Scientist: The target is a helix-turn-helix protein from Gammaproteobacteria: MDNAECLSSIVGKELKKLRKEAGYNLGQFAKLINKSEQQLFRYERCVNKIDIDTLINSLIILDTDIALFFTRITKIYNKEEDSLCRTPVINI

The starting nanobody, numbered sequentially like the target, is: EVQLVESGGGLVQPGRSLTLSCAASGFTVSKLPVGWYRQAPGKQRELVAAINGRNIIYADSVKGRFTISRDNAKNSIYLQMNSLRPEDTALYYCAAFTFEELRAYWGQGTQVTVSS

The predicted pose of the binder on its target:
């Protein structure tokens, strides 16, 4: 399991959390970001990796500070160092 | 100067109708995602209705009662609110979302109060 897939999973989960906190159901938010409900569902579950433009547009619509979002992603990633999402890093 | 200015709020009795207007200046809303949001005291701001291109969305709580529209000639967004209920009482905000500037624009809001 590679680190890029784990990062996309964290991003998808956090996007879903922010969407629900803003009060959007899946169909409403998908329409607002000009995606199908299936596309958004797949992004949130990391079945498909979300592209950066779609993610940023989503964060703007959610009125989310983009820098704080990525800070949160990195904090979650670092807390998951024993998870299946991270391979051990051997520094030299 | 970029501005969104809401108007049309007020005090109305349950079951009555009200039309909100949002005039945009300093930018064009015709091709942006735009919407109406509301915030009741002590609650988070929530979607009421939004438009992106041909897609129109409504919160479940307002479907069939509220209609969002856009008049590109007047650079304005409207919310027709029918069959108003006390739970519709809130400060109503107009918003426009721009990817080009990586931000949302918000108005200052117009108060709608539905009370006997």
């Amino acid at each position: 399991m590679d680190n890029a897939e784990c990062l996309s999973s964290i991003v998808g989960k956090e996007l879903k959390k922010l969407r629900k906190e803003a009060g959007y159901n899946l169909g409403q938010f998908a329409k607002l970001i000009n995606k199908s409900e299936q596309q958004l569902f797949r992004y949130e579950r990391c079945v498909n990796k979300i592209d950066i433009d779609t993610l940023i547009n989503s964060l703007i619509i959610l009125d989310t500070d983009i820098a704080l979002f990525f800070t949160r992603i990195t904090k979650i990633y670092n807390k998951e160092e024993d998870s299946l999402c991270r391979t051990p890093v051997i520094n030299i | 100067e970029v501005q969104l200015v809401e108007s049309g709020g007020g005090l109305v009795q349950p079951g009555r109708s009200l039309t909100l207007s949002c005039a945009a200046s300093g930018f064009t809303v015709s091709k942006l995602p735009v919407g109406w949001y509301r915030q009741a005291p002590g609650k988070q701001r929530e979607l009421v209705a939004a438009i992106n291109g041909r897609n129109i969305i409504y919160a479940d709580s307002v479907k069939g009662r509220f209609t969002i529209s856009r008049d590109n000639a007047k650079n304005s967004i409207y919310l027709q609110m029918n069959s108003l209920r006390p739970e519709d009482t809130a400060l109503y905000y107009c918003a426009a979302f721009t990817f080009e500037e990586l931000r949302a624009y918000w108005g200052q809001g117009t108060q709608v109060t539905v009370s006997s």

All structures and binding changes here are computed predictions, not lab measurements.

Which way does the binder swap L102Q shift affinity?

Colleague: Neither way; predicted affinity is about unchanged. In CDR3, leucine rests on target I60, while glutamine also reaches target I56 and I66, to no evident benefit. The start remains the parent sequence, the best so far.

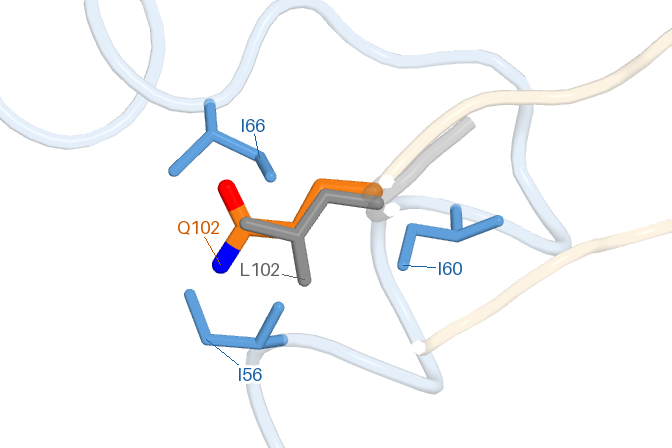
L102Q with target I56, I60 and I66, showing the old side chain in gray, the new in orange and target residues in blue. Here and below, any dashes link polar atoms that lie close in one sampled model; some don't hold up in repeat predictions, and the text doesn't count them.

Scientist: Does F99L help or hurt?

Colleague: Neither, as modelled. Leucine keeps this CDR3 position against target N57 and I60, suggesting the ring is dispensable, though binder L47 loses touch with target Q28. F99 stays.

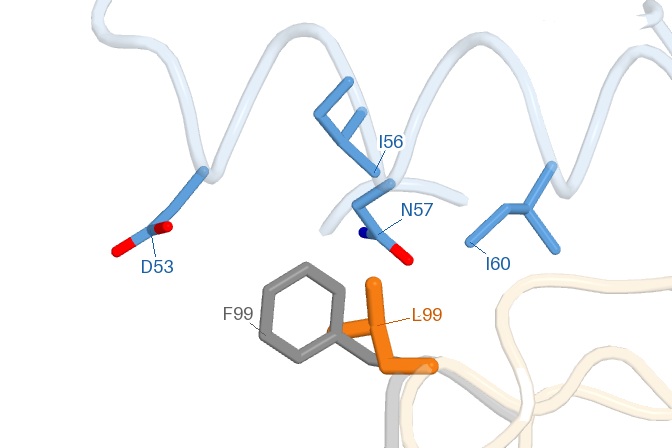
F99L with target D53, I56, N57 and I60.

Scientist: Does F99Y together with R103F hurt binding?

Colleague: Yes, predicted binding is far worse, and both CDR3 swaps are dropped. Beforehand, F99 lies against target N57 and I60, and R103 grazes I60. The variant cannot be placed reliably on the target, so contacts cannot tell us which swap is responsible.

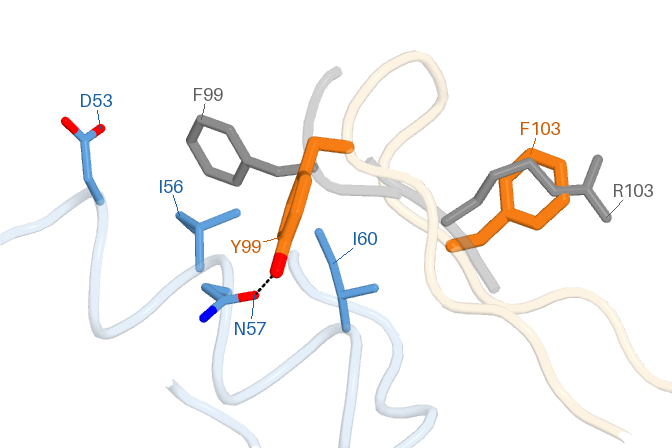
F99Y and R103F with target D53, I56, N57 and I60.

Scientist: Is P33I with R103I likely to strengthen binding?

Colleague: No, it probably weakens it greatly. P33, in CDR1, has no consistent target contact in the parent sequence, R103 only skims target I60, and the variant has no dependable binding position. Both paired variants remove R103, which might matter for loop shape, but neither isolates it. Neither swap is kept.

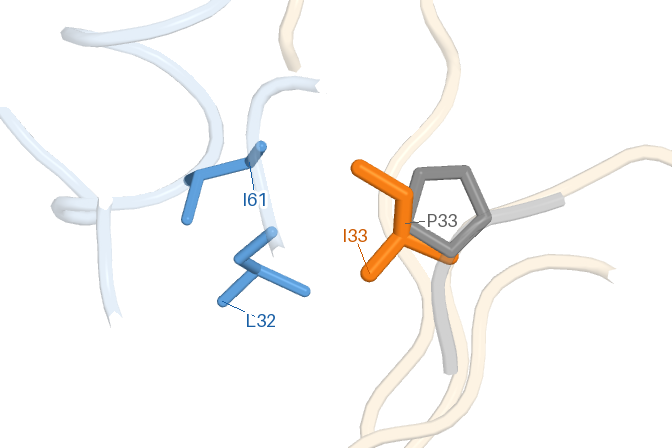
P33I, overlaid on the earlier design's pose, with target L32 and I61.

Scientist: I'm curious whether the binder's I56L leaves the target more firmly bound.

Colleague: Yes, more firmly in the prediction. This CDR2 residue goes from no lasting contact to brushing target K31, which hardly explains the gain. Moving the side chain's branch away from the backbone may help the loop settle. I56L joins the parent sequence.

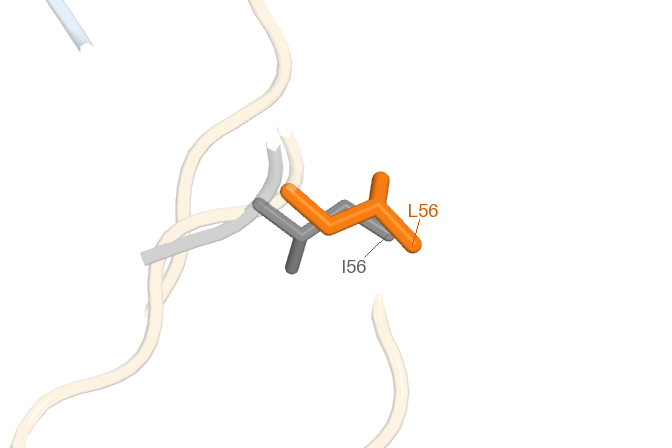
Binder I56L, with no target residue close enough to draw.

Scientist: Does I57E make the association less stable?

Colleague: Yes, it is predicted to be much less stable. In CDR2, I57 nestles against target Q28, K31 and L32; with glutamate, no convincing complex emerges. Despite the nearby lysine, a charge probably fits poorly against leucine and the carbon stems of the other side chains. I57 stays.

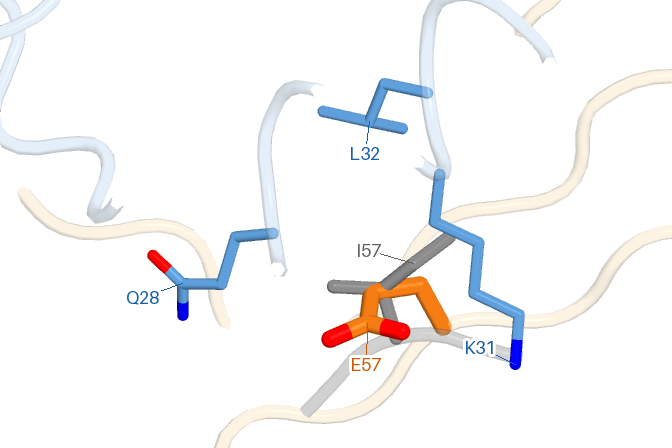
I57E with target Q28, K31 and L32.

Scientist: Which way does A59N move affinity?

Colleague: Probably neither way. Both side chains just skim target Q28 from CDR2. Elsewhere, binder F99 trades target I61 for target I56, and binder A104 meets target D63, with no apparent net benefit. A59 stays.

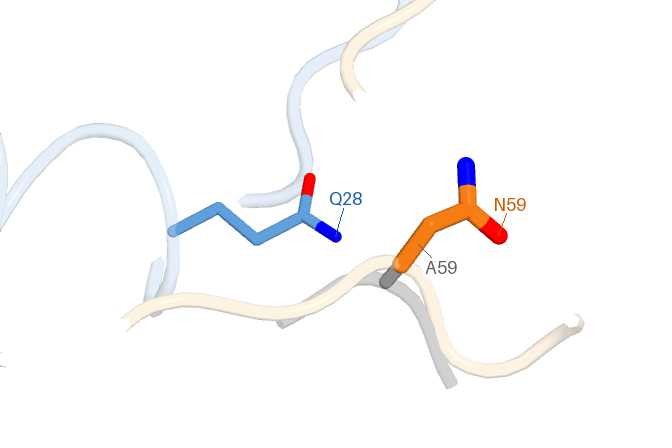
A59N with target Q28.

Scientist: With I56L now present, does F99L help or hurt?

Colleague: Again neither, by prediction. Phenylalanine covers target N57, I60 and I61, whereas leucine sits on target I56 and I60. Either hydrophobic side chain seems adequate on this helix, and the parent sequence keeps F99.

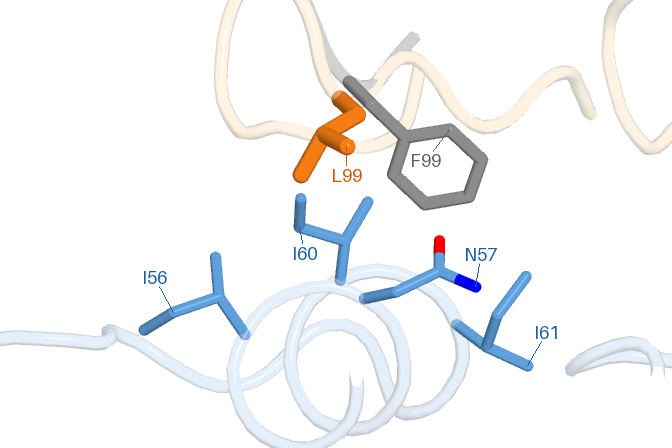
F99L with target I56, N57, I60 and I61.

Scientist: Does A50G with I57L hurt binding?

Colleague: Yes, computed binding falls sharply. Glycine gives up alanine's faint contact with target L32. Leucine still meets target Q28, K31 and L32, but binder N55 loses both its packing against target K31 and its hydrogen bond to that residue's backbone. Added flexibility or altered shape could displace CDR2; the swaps cannot be separated, and both are dropped.

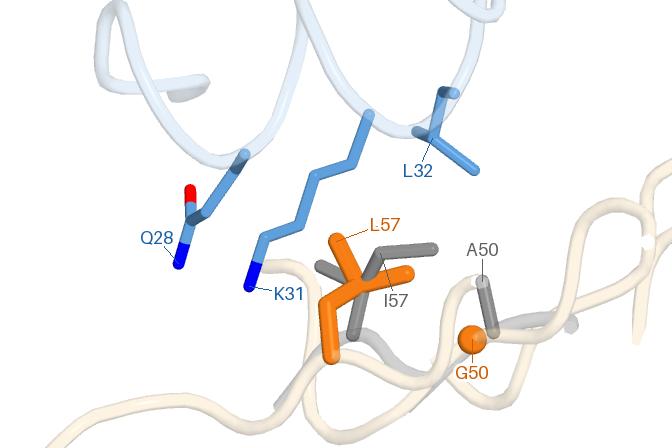
A50G and I57L with target Q28, K31 and L32.

Scientist: Is N55D likely to strengthen binding?

Colleague: Yes, likely. Aspartate stays against target K31 but lacks asparagine's hydrogen bond to its backbone, while CDR2 neighbour N52 gains a hydrogen bond to target N34. That bond, or a negative charge beside the lysine, may account for the improvement. N55D is carried forward.

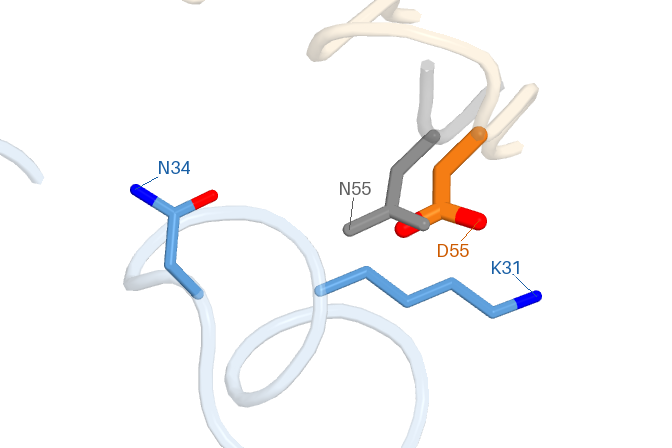
N55D with target K31 and N34.

Scientist: Does F97S hold the target more firmly than the parent sequence does?

Colleague: No, far less firmly, as modelled. F97 in CDR3 spans target I60 and I61, while serine reaches only I61. Binder F99 also loses I61, although binder A104 picks up target D63. A small polar residue probably leaves this hydrophobic patch poorly covered. F97 stays.

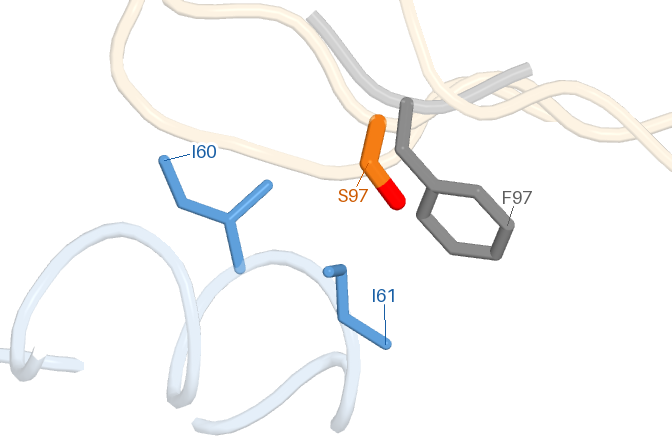
F97S with target I60 and I61.

Scientist: Does F97W make the association less stable?

Colleague: Yes, predicted stability drops steeply. Tryptophan still touches target I60 and I61, but the binder's framework W106 loses its hydrogen bond and packing with target D63. Taken with serine, this suggests a space sized for phenylalanine, which is retained.

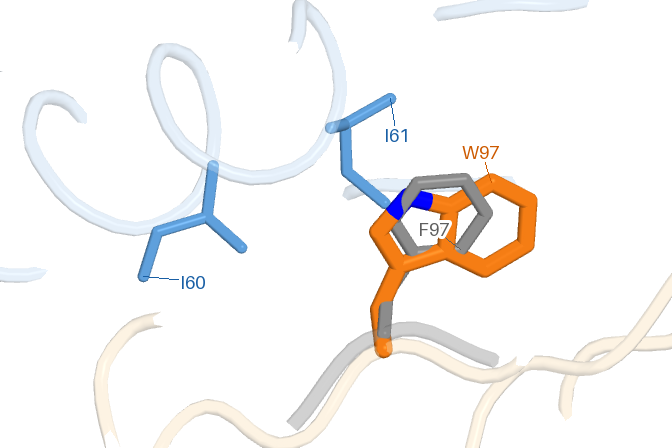
F97W with target I60 and I61.

Scientist: In which direction does L102I shift affinity?

Colleague: Neither; expected affinity is about the same. Both isomers lean on target I60. Since glutamine is also tolerated, this position seems undemanding. L102 stays.

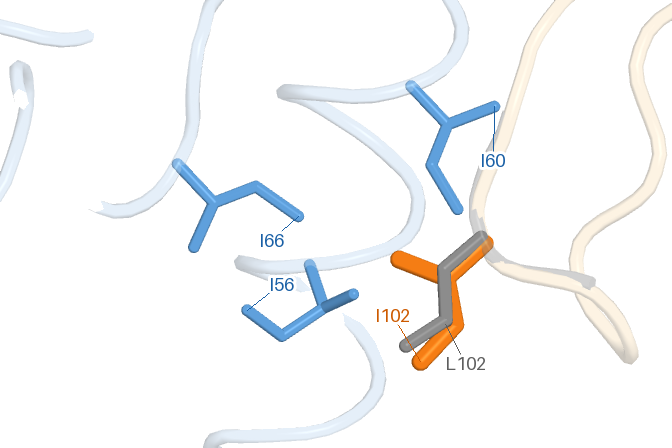
L102I with target I56, I60 and I66.

Scientist: Do the binder swaps L32N and T98L together help or hurt?

Colleague: They help, in the prediction, and both enter the parent sequence. The contacts don't explain why: CDR1 position 32 has no stable target contact either way, CDR3 position 98 only grazes target I60 before and after, and binder W106 stops packing against target D63. Neither swap can be credited alone.

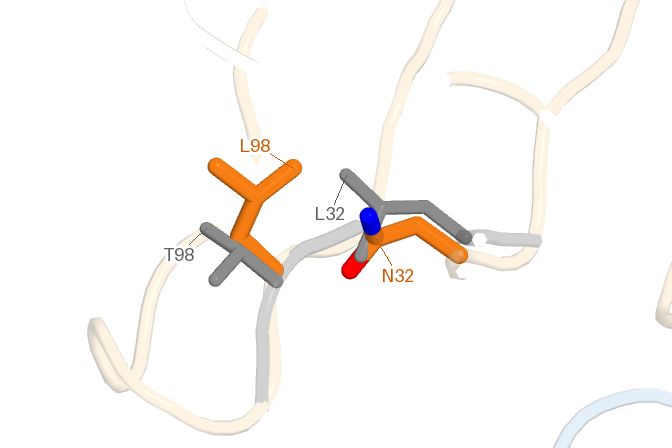
Binder L32N and T98L, with no target residue close enough to draw.

Scientist: Does N52Y hurt binding?

Colleague: Yes, it is predicted to hurt badly. N52 hydrogen-bonds to target N34 and to the backbone of target K31 and L32, whereas the tyrosine variant has no reliable placement. A bulky ring presumably cannot reproduce the small amide's bonding geometry. N52 stays.

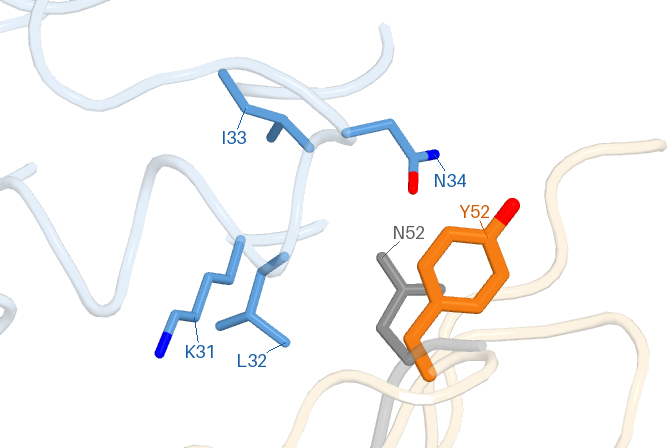
N52Y, overlaid on the earlier design's pose, with target K31, L32, I33 and N34.

Scientist: Is P33E with L102H likely to strengthen binding?

Colleague: No, it probably weakens it severely. In the parent sequence P33 now rests on target I61, and L102 on target I60; the variant's arrangement is uncertain. Position 102 tolerates other swaps, so a charge near I61 or the loss of proline is suspect, but histidine is not ruled out. Both are dropped.

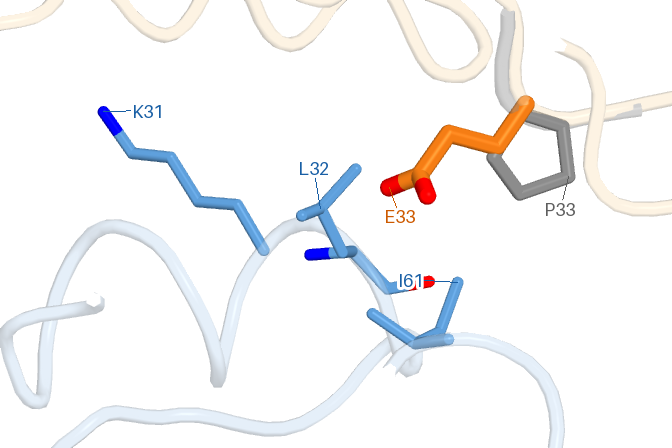
P33E, overlaid on the earlier design's pose, with target K31, L32 and I61.

Scientist: Does I57F make the association less stable?

Colleague: Yes, far less stable by prediction. Isoleucine's fit against target Q28, K31 and L32 gives way to no trustworthy complex. Alongside glutamate and the paired leucine variant, this suggests that shape matters as well as hydrophobicity. I57 stays.

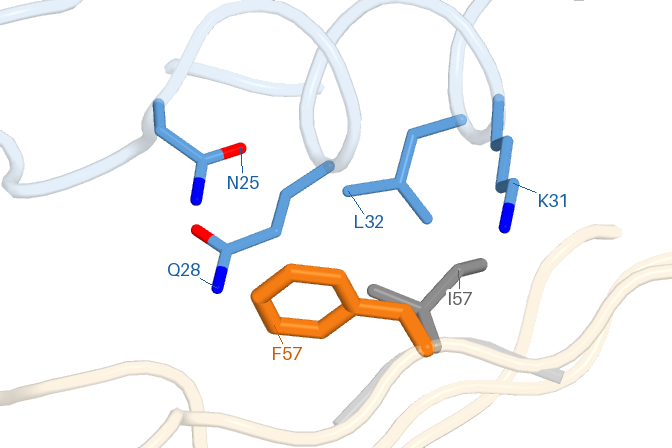
I57F, overlaid on the earlier design's pose, with target N25, Q28, K31 and L32.

Scientist: Which variant ranks best overall?

Colleague: The one carrying L32N, N55D, I56L and T98L, which has a confidently modelled interface and is predicted to bind far better than the start: EVQLVESGGGLVQPGRSLTLSCAASGFTVSKNPVGWYRQAPGKQRELVAAINGRDLIYADSVKGRFTISRDNAKNSIYLQMNSLRPEDTALYYCAAFLFEELRAYWGQGTQVTVSS

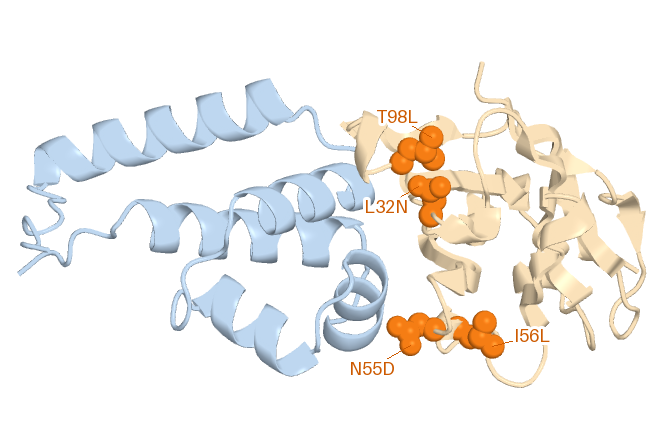
The final complex, with the target pale blue, the binder pale orange and side chains that differ from the start as orange spheres.

Scientist: What does this target want from a binder?

Colleague: The predictions favor hydrophobic cover for target I60 and I61, supplied by binder P33, F97, F99 and L102. Position 97 prefers phenylalanine, whereas 99 also accepts leucine, and 102 isoleucine or glutamine.

Around target Q28, K31, L32 and N34, they favor a closely fitted CDR2: isoleucine at 57, a hydrogen-bonding asparagine at 52, aspartate at 55 beside the lysine, and leucine at 56. The backbone of binder Y58 bonds to target Q28. From the framework, Y37 and L47 meet target Y24 and W106 bonds to target D63, though no swap tests these positions. Binder N32 and L98 are favored as a pair.

The predictions argue against serine or tryptophan at 97, glutamate or phenylalanine at 57, and tyrosine at 52. Replacing P33 or R103, or combining A50G with I57L, also looks risky, though that evidence comes only from paired swaps.